Researcher: The target is a MerR family transcriptional regulator from Frankiaceae, possibly only one domain of it. Both chains are numbered sequentially.
Target sequence: MSTIRRDESHPGLIRRNALQIGEVAERVGLSLRTVRYYEEAGLLVPTGRTPGGFRLYDDDAVDRLLLIKKMKPLGFTLEEMRSLLTVRDELADPGLTAQRRVELRERLRTWAVLAEQKLAALREQAGVAEDFVVGLHGDVERSRAGSDDPHGQPGQSAQQGRPSQVDDQQAQ
Starting nanobody sequence: EVQLVESGGGLVQAGESLRLSCAASGSTFDFVIMGWYRQPPGKQREGVAAILSNGGTKYAESVKGRFAISKANAKNTVYLQMNSLRPEDTAVYYCKVLNVFESYWGQGTQVTVSS

Co-folded model of the target and the binder:
């Protein structure tokens, strides 16, 4: 039984080794265009072909794409992502010497340090964005205090009727 | 290309201090780990100290409390302050720097501690 096996740690899940690219895209929640982009960049390697010539992938390809999905929001480049995937592939080689394993583990430590720094930077940027949003809400409240509307129609419908920033972005 | 320039080695008497430096140039990427290794006469190369880009440090047990690793503001220069030197600290000391793509070794600087 070499084609399909059950994952013992999750008894309802079936690992697969005969997925077409559309199935891979569906499993990871990416567009087919995005998965093709990563395949063209060499981050995905087919495990076989159908008799009709269509490429086949396995659950390792799904796992690689899920890893790539995690790295993208942190701002890693394609070259950086390829470097990490290469290190992980080499570490999985049963013929790896003890000396090479030490070198690759040290390389992984640089990845952990760099990823933590990028996460910290992302959190700082999120804080700045929150301050901006808080400030906008404050500006909205101050504009009510300065309103010359003699009818004084305060209400939730007036606040809910304001244009959103999304509409301004789409007008471009 | 990346080049490492090590300096600060020499001959000293037991109990004295030395400060090693390693300046890296020619890299388009910042280094994430910088450190020092040493190779005593007739023995294998061993780790001595390392500093991470976030400031964290690590030391071999044999040098803990006597050696201090630090880095300069340019973040591509690393130092090793070696205090209370002993004859067993005699070795060729090598700088090593690495990022997520590659690692580089210095040419080595001799440290000799006499009784």
């Amino acid at each position: 039984m070499s084609t399909i096996r059950r994952d013992e740690s999750h008894p309802g899940l079936i690992r697969r080794n005969a997925l077409q690219i559309g199935e891979v895209a569906e499993r990871v929640g990416l567009s087919l265009r995005t998965v093709r982009y990563y395949e063209e960049a060499g981050l995905l390697v087919p495990t076989g072909r159908t008799p009709g010539g269509f490429r086949l992938y396995d659950d390792d390809a799904v796992d690689r794409l899920l890893l790539i999905k995690k790295m993208k929001p942190l701002g890693f480049t394609l070259e950086e992502m390829r470097s990490l995937l290469t290190v992980r592939d080499e570490l999985a080689d049963p013929g790896l010497t003890a000396q090479r394993r030490v070198e690759l583990r040290e390389r992984l430590r640089t990845w952990a340090v760099l990823a933590e720094q990028k996460l910290a930077a992302l959190r700082e940027q999120a804080g700045v964005a929150e301050d901006f949003v808080v400030g906008l809400h404050g500006d909205v409240e101050r504009s009510r205090a300065g309103s010359d509307d003699p009818h004084g129609q305060p209400g939730q419908s007036a606040q809910q009727g304001r244009p959103s920033q999304v509409d301004d972005q789409q007008a471009q | 290309e990346v080049q490492l320039v090590e300096s600060g080695g020499g001959l000293v008497q037991a109990g004295e201090s030395l400060r090693l430096s390693c300046a890296a140039s020619g890299s388009t990427f910042d280094f994430v780990i910088m450190g020092w290794y040493r190779q005593p006469p007739g023995k294998q190369r061993e780790g001595v100290a390392a500093i991470l880009s976030n400031g964290g440090t690590k030391y071999a047990e044999s040098v803990k409390g006597r050696f201090a690793i630090s880095k300069a503001n340019a973040k591509n220069t690393v130092y090793l302050q070696m205090n209370s030197l002993r004859p067993e600290d005699t070795a060729v000391y090598y700088c090593k720097v690495l990022n997520v793509f590659e690692s580089y070794w210095g040419q080595g600087t001799q440290v000799t501690v006499s009784s």

Modeller: Everything said here about structure and binding is computed; none of it has been measured.

Researcher: Take Leu98 to Tyr, in CDR3. After this edit, is the predicted binding going down?

Modeller: Yes, it is predicted to go down, so the starting design stays the parent sequence. Leu98 makes apolar contact with the target's Glu106 and Thr110. The model cannot place Tyr98 with confidence, so its contacts are unknown. Perhaps a rigid aromatic ring suits this spot less well than a flexible aliphatic chain.

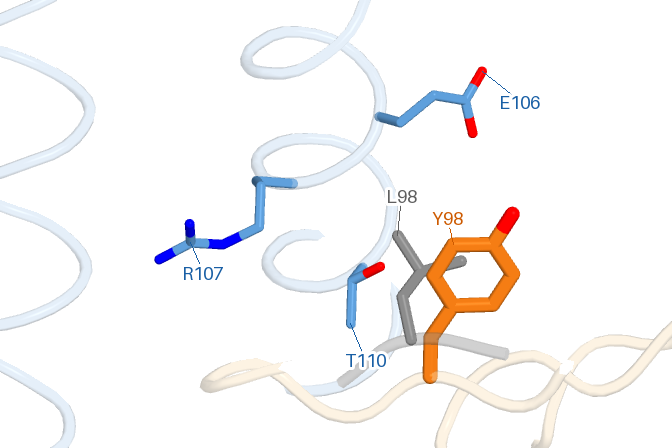
Leu98 to Tyr, with the old side chain in gray, the new one in orange and the target's Glu106, Arg107 and Thr110 in blue. These views use one predicted model apiece and draw its polar contacts as dashes; some don't hold up in repeat predictions, and the text doesn't count them.

Researcher: Next is Lys58 to Glu, in CDR2. Is this candidate likely to gain or lose affinity?

Modeller: It is likely to gain affinity, by prediction, and Glu58 enters the parent sequence. Lys58 sits close to the target's Arg109, and both are positively charged. Glu58 forms a salt bridge with Arg109 instead, and the backbone of the binder's Ser53 gains a hydrogen bond to Gln117. Replacing repulsion with attraction is the probable reason.

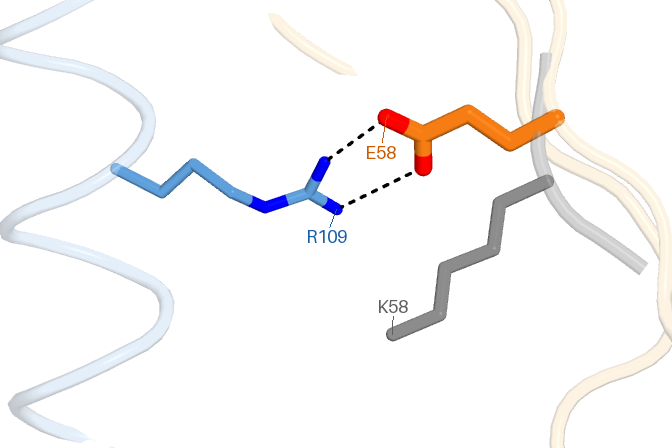
Lys58 to Glu, shown beside the target's Arg109.

Researcher: What about Gly56 to Asn, also in CDR2? Is it expected to keep, gain or lose binding?

Modeller: It is expected to keep its binding at about the same level, and the parent sequence does not change. Neither Gly56 nor Asn56 holds a steady contact with the target, which probably explains why so little happens.

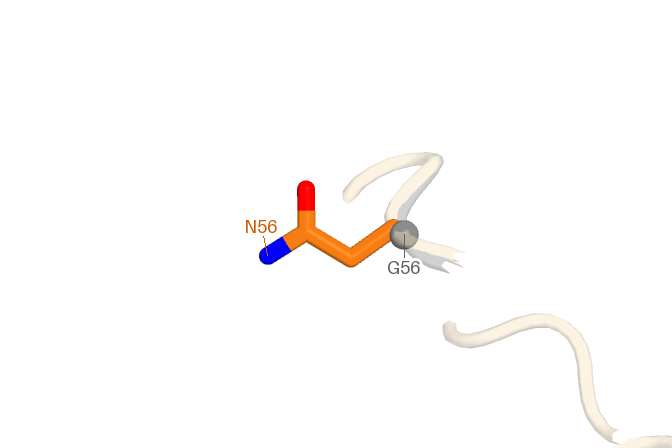
Gly56 to Asn, with no target residue close enough to be drawn.

Researcher: Now four edits together: Val32 to Leu in CDR1, Asn54 to Glu in CDR2, and Phe101 to Gly with Glu102 to Lys in CDR3. Does this candidate enhance binding?

Modeller: No, it is predicted to reduce binding, and the parent sequence stands. Leu32 keeps Val32's contacts with Thr110 and Val113 and adds Leu114. Glu54 has only a marginal touch on Val113 and Gln117, where Asn54 rested firmly on Gln117. Phe101 lay against Glu79, Glu80 and Ser83, with a backbone hydrogen bond to Arg107; Gly101 retains just a slight touch on Arg107. Lys102 loses even the faint contact Glu102 had there. Backbone hydrogen bonds from Ser53 to Gln117 and from Val100 to Ser83 also disappear. Losing the large aromatic side chain may matter, but the edits came together and cannot be judged separately.

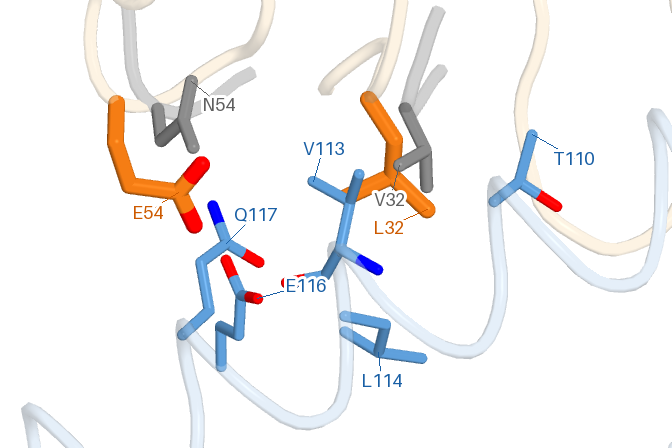
Val32 to Leu and Asn54 to Glu, with the target's Thr110, Val113, Leu114, Glu116 and Gln117.

Researcher: Consider Ser53 to Ile, in CDR2. Is the predicted binding going down?

Modeller: No, it stays about level, and the parent sequence keeps Ser53. Ser53 hydrogen-bonds to Gln117 through both backbone and side chain. Ile53 gives that up for apolar contact with the same residue. Elsewhere Val32 gains Leu114, while Ile33 loses Arg109, Asn54 loses Gln117 and the binder's Tyr37 loses a hydrogen bond to Glu106. The gains and losses may roughly cancel.

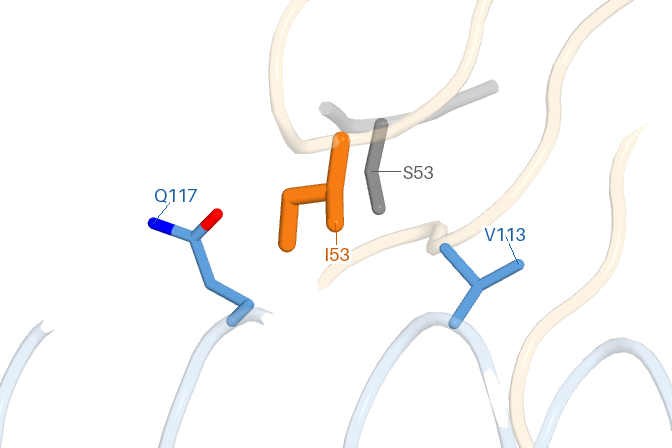
Ser53 to Ile, beside the target's Val113 and Gln117.

Researcher: And Ser53 to Tyr, at the same position? Is it likely to gain or lose affinity?

Modeller: It is likely to lose affinity, according to the predictions, and the parent sequence remains as it was. Tyr53 also trades the hydrogen bonds for contact with Gln117, just as Ile53 does, so that exchange alone cannot explain the difference. The bulk of the aromatic ring may be what fits poorly.

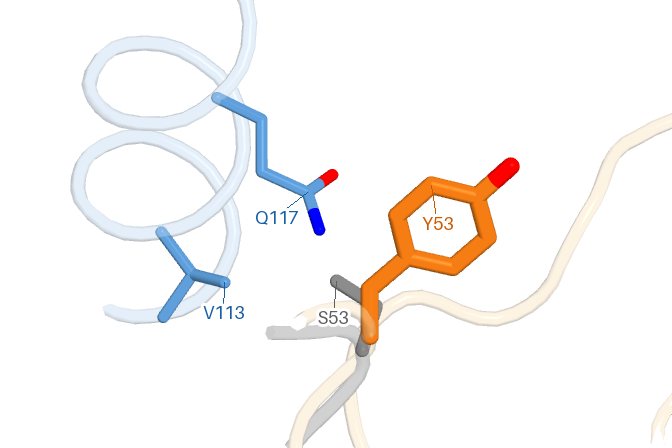
Ser53 to Tyr, beside the target's Val113 and Gln117.

Researcher: The next candidate combines Ser53 to Ile and Gly56 to Asn in CDR2 with Asn99 to Thr and Ser103 to Gly in CDR3. Should it keep, gain or lose binding?

Modeller: It is predicted to gain binding, and all four edits join the parent sequence. Ile53 again swaps hydrogen bonds for apolar contact with Gln117. Asn56 and Gly103 have no steady target contact, like the residues they replace. Thr99 only grazes Thr110, where Asn99 made a backbone hydrogen bond. Phe29, in CDR1, now reaches Glu80. The other shifts match those seen with Ile53 alone. Ile53 and Asn56 each left the prediction level when tried singly, so the gain depends on the CDR3 edits or on the combination. The contacts don't settle which.

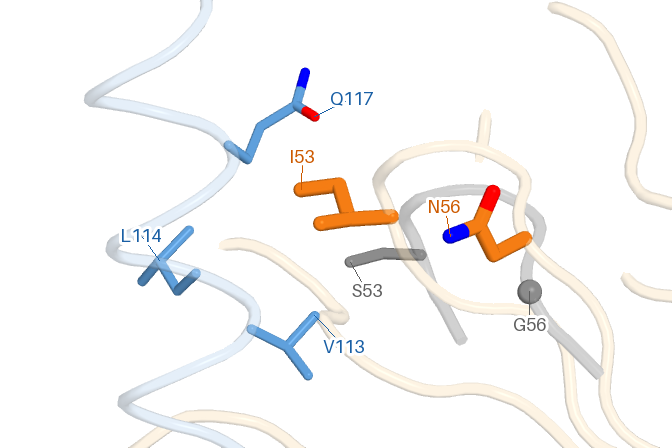
Ser53 to Ile and Gly56 to Asn, with the target's Val113, Leu114 and Gln117.

Researcher: Here are four edits in CDR3: Lys96 to Tyr, Leu98 to Ser, Val100 to Tyr and Glu102 to Trp. Does this candidate enhance binding?

Modeller: No, it is predicted to reduce binding by a large margin, and the parent sequence is kept. Lys96 forms a salt bridge with Glu106, which Leu98 also contacts. Val100 rests on Thr110, Trp111 and Leu114, with a backbone hydrogen bond to Ser83. Glu102 has no steady contact. None of the four new side chains can be placed confidently. Removing a charge partner and two aliphatic contacts at once is a likely cause, though no single edit can be blamed.

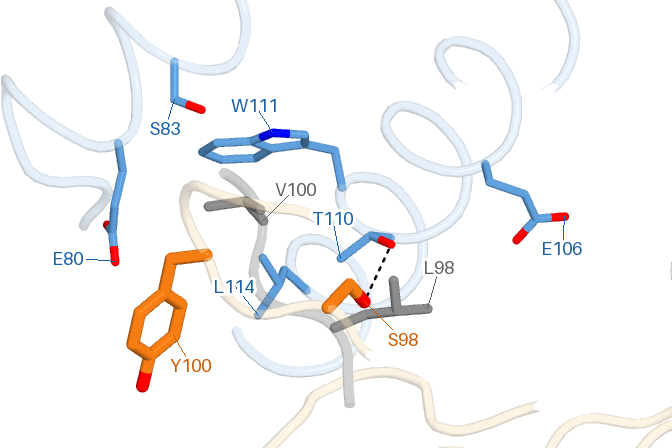
Val100 to Tyr and Leu98 to Ser, with the target's Glu80, Ser83, Glu106, Thr110, Trp111 and Leu114.

Researcher: Now Phe29 to Tyr in CDR1, Ile53 to Val and Asn54 to Gln in CDR2, and Leu98 to Arg in CDR3. Is the predicted binding going down?

Modeller: No, it holds about level, and none of these edits is adopted. Tyr29 keeps Phe29's contacts with Glu79 and Glu80 and adds hydrogen bonds to Thr77 and Glu79. Val53 still rests on Gln117, and Gln54, like Asn54, makes only glancing contact. Arg98 stays against Glu106, gains a salt bridge with Glu103 and hydrogen-bonds to Thr110, but the salt bridge from Lys96 to Glu106 is lost. One charge pairing may be standing in for another.

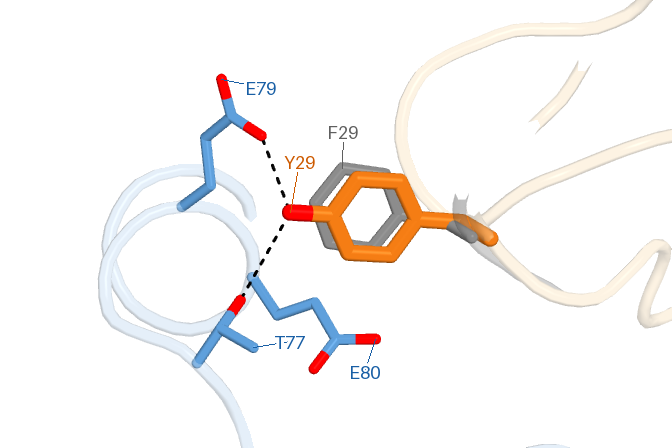
Phe29 to Tyr, with the target's Thr77, Glu79 and Glu80.

Researcher: Turn to Ile33 to Glu, in CDR1. Is it likely to gain or lose affinity?

Modeller: It is likely to lose a great deal of affinity, by prediction, so Ile33 stays in the parent sequence. Ile33 makes apolar contact with Thr110. Glu33 gives that up and forms a salt bridge with Arg109, a residue already paired with Glu58. The new bridge apparently doesn't repay the loss of the aliphatic contact.

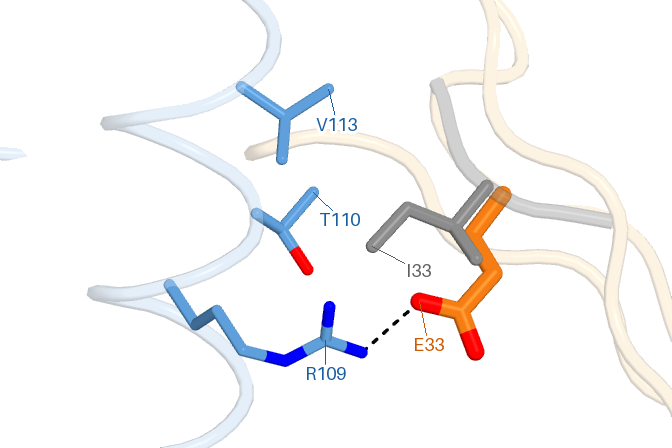
Ile33 to Glu, with the target's Arg109, Thr110 and Val113.

Researcher: What of Asn54 to Phe, in CDR2? Is it expected to keep, gain or lose binding?

Modeller: It is expected to lose binding heavily, and the parent sequence keeps Asn54. Asn54 only skims Gln117, whereas Phe54 lies firmly against Val113 and Gln117. Phe29 loses its contact with Glu79. More contact at the edited position therefore comes with a much worse prediction, perhaps because the ring is too bulky here.

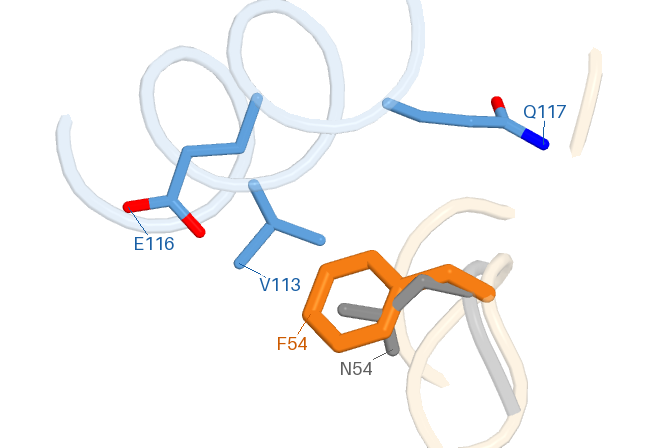
Asn54 to Phe, with the target's Val113, Glu116 and Gln117.

Researcher: Another candidate has Ile33 to Glu in CDR1 with Ile53 to Ala, Asn54 to Gly and Glu58 to Asp in CDR2. Does it enhance binding?

Modeller: No, it is predicted to reduce binding greatly, and the parent sequence holds. None of the new side chains has a confident placement. At stake are Ile33's contact with Thr110, those of Ile53 and Asn54 with Gln117, and Glu58's salt bridge with Arg109. Ile33 to Glu is already predicted to be very costly alone; what the other three contribute is unclear.

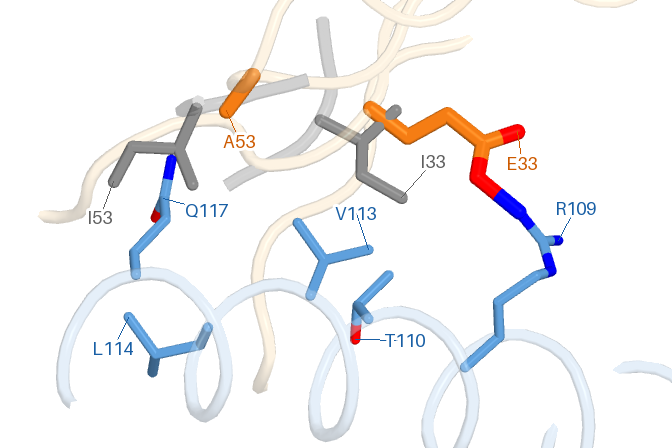
Ile53 to Ala and Ile33 to Glu, with the target's Arg109, Thr110, Val113, Leu114 and Gln117.

Researcher: Consider Glu102 to Gly, in CDR3. Is the predicted binding going down?

Modeller: No, it goes up instead, and Gly102 enters the parent sequence. Glu102 has no steady contact, and Gly102 just brushes Arg107. The other changes look unfavorable: Phe29 loses Glu79 and Glu80, Phe101 loses its backbone hydrogen bond to Arg107, and the binder's Asp30 comes near Glu80, which carries the same charge. The contacts don't explain this predicted gain.

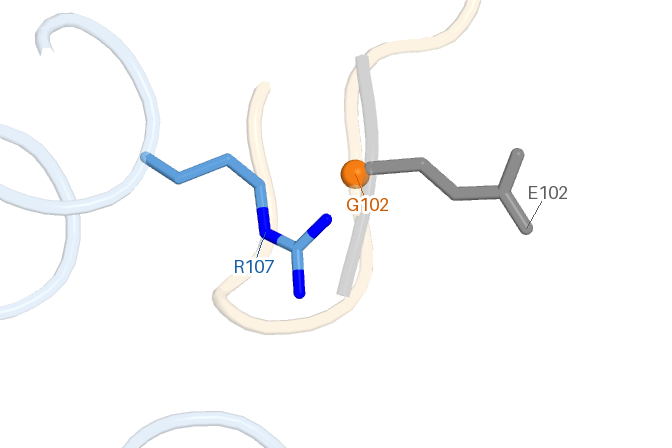
Glu102 to Gly, beside the target's Arg107.

Researcher: Now Ile33 to Leu, in CDR1. Is it likely to gain or lose affinity?

Modeller: It is likely to lose much of its affinity, by prediction, and Ile33 is retained. In this parent sequence Ile33 rests on Val113. Leu33 finds no steady contact, and Glu58 loses its salt bridge with Arg109. Leu is as apolar as Ile, so side-chain shape probably matters here as well as polarity.

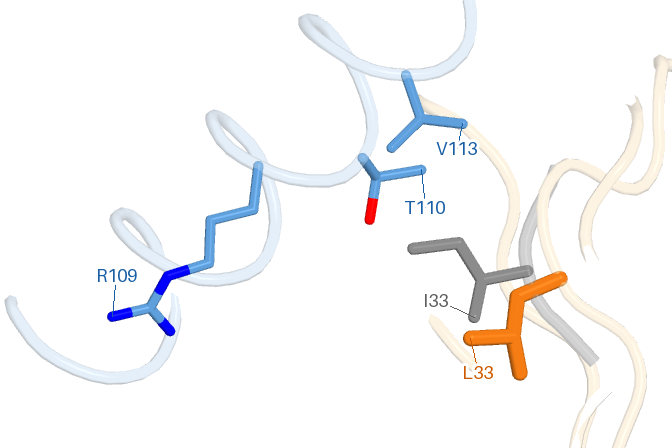
Ile33 to Leu, with the target's Arg109, Thr110 and Val113.

Researcher: Take Leu52 to Val and Ile53 to Arg in CDR2, with Phe101 to Tyr and Gly102 to Asn in CDR3. Should this candidate keep, gain or lose binding?

Modeller: It is predicted to lose binding by a wide margin, and the parent sequence is unchanged. Val52 still contacts Val113. Arg53 replaces Ile53's apolar contact with a hydrogen bond to Gln117. Tyr101 keeps Glu79 and Ser83 but not Glu80, and gains a backbone hydrogen bond to Arg107. Asn102, like Gly102, merely brushes Arg107. Ile33 moves from Val113 to Arg109 and Thr110, Leu98 gains Thr110, and Asp30 leaves both Glu80 and Leu114. These mixed changes don't account for so large a drop, or show which edit causes it.

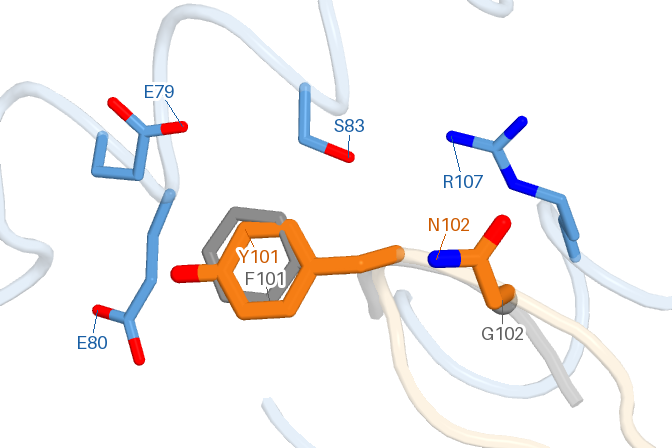
Phe101 to Tyr and Gly102 to Asn, with the target's Glu79, Glu80, Ser83 and Arg107.

Researcher: Which sequence is the overall best, and how does it compare with the start?

Modeller: It is the parent sequence carrying Ile53, Asn56, Glu58, Thr99, Gly102 and Gly103, and it is predicted to bind far better than the starting design.
Final nanobody sequence: EVQLVESGGGLVQAGESLRLSCAASGSTFDFVIMGWYRQPPGKQREGVAAILINGNTEYAESVKGRFAISKANAKNTVYLQMNSLRPEDTAVYYCKVLTVFGGYWGQGTQVTVSS

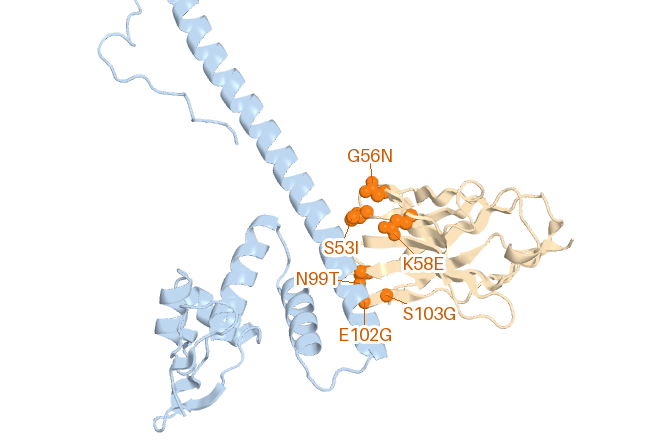
The whole final complex, with the target in pale blue, the binder in pale orange and the side chains that differ from the start as orange spheres.

Researcher: What does this target want from a binder?

Modeller: The predictions favor an aliphatic core with charges placed at its edge. Val32, Ile33, Leu52 and Val100 cover the target's Thr110, Val113 and Leu114 between them. Ile33 is the most sensitive position tested alone: both Glu and Leu are predicted to be very costly.

Position 58 wants an acidic side chain facing Arg109, and Glu is the one supported; avoid Lys. Lys96 can pair with Glu106, though one level candidate manages without that bridge. Leu98 suits its place beside Glu106 better than Tyr, while Arg is tolerated in one combination.

Next to Gln117, position 53 accepts Ser or Ile, but Tyr is disfavored. Position 54 should stay small or polar, as in Asn, and avoid Phe. In CDR3, Phe101 offers broad contact with Glu79, Glu80 and Ser83; its replacements appear only in losing combinations, so its importance is likely but not isolated. Gly102 is favored over Glu102 for reasons the contacts don't reveal, and the separate roles of Thr99 and Gly103 remain open.

The wider lesson is that a new contact isn't always an improvement: Glu33 gains a salt bridge and Phe54 gains apolar contact, yet both are predicted to bind far worse.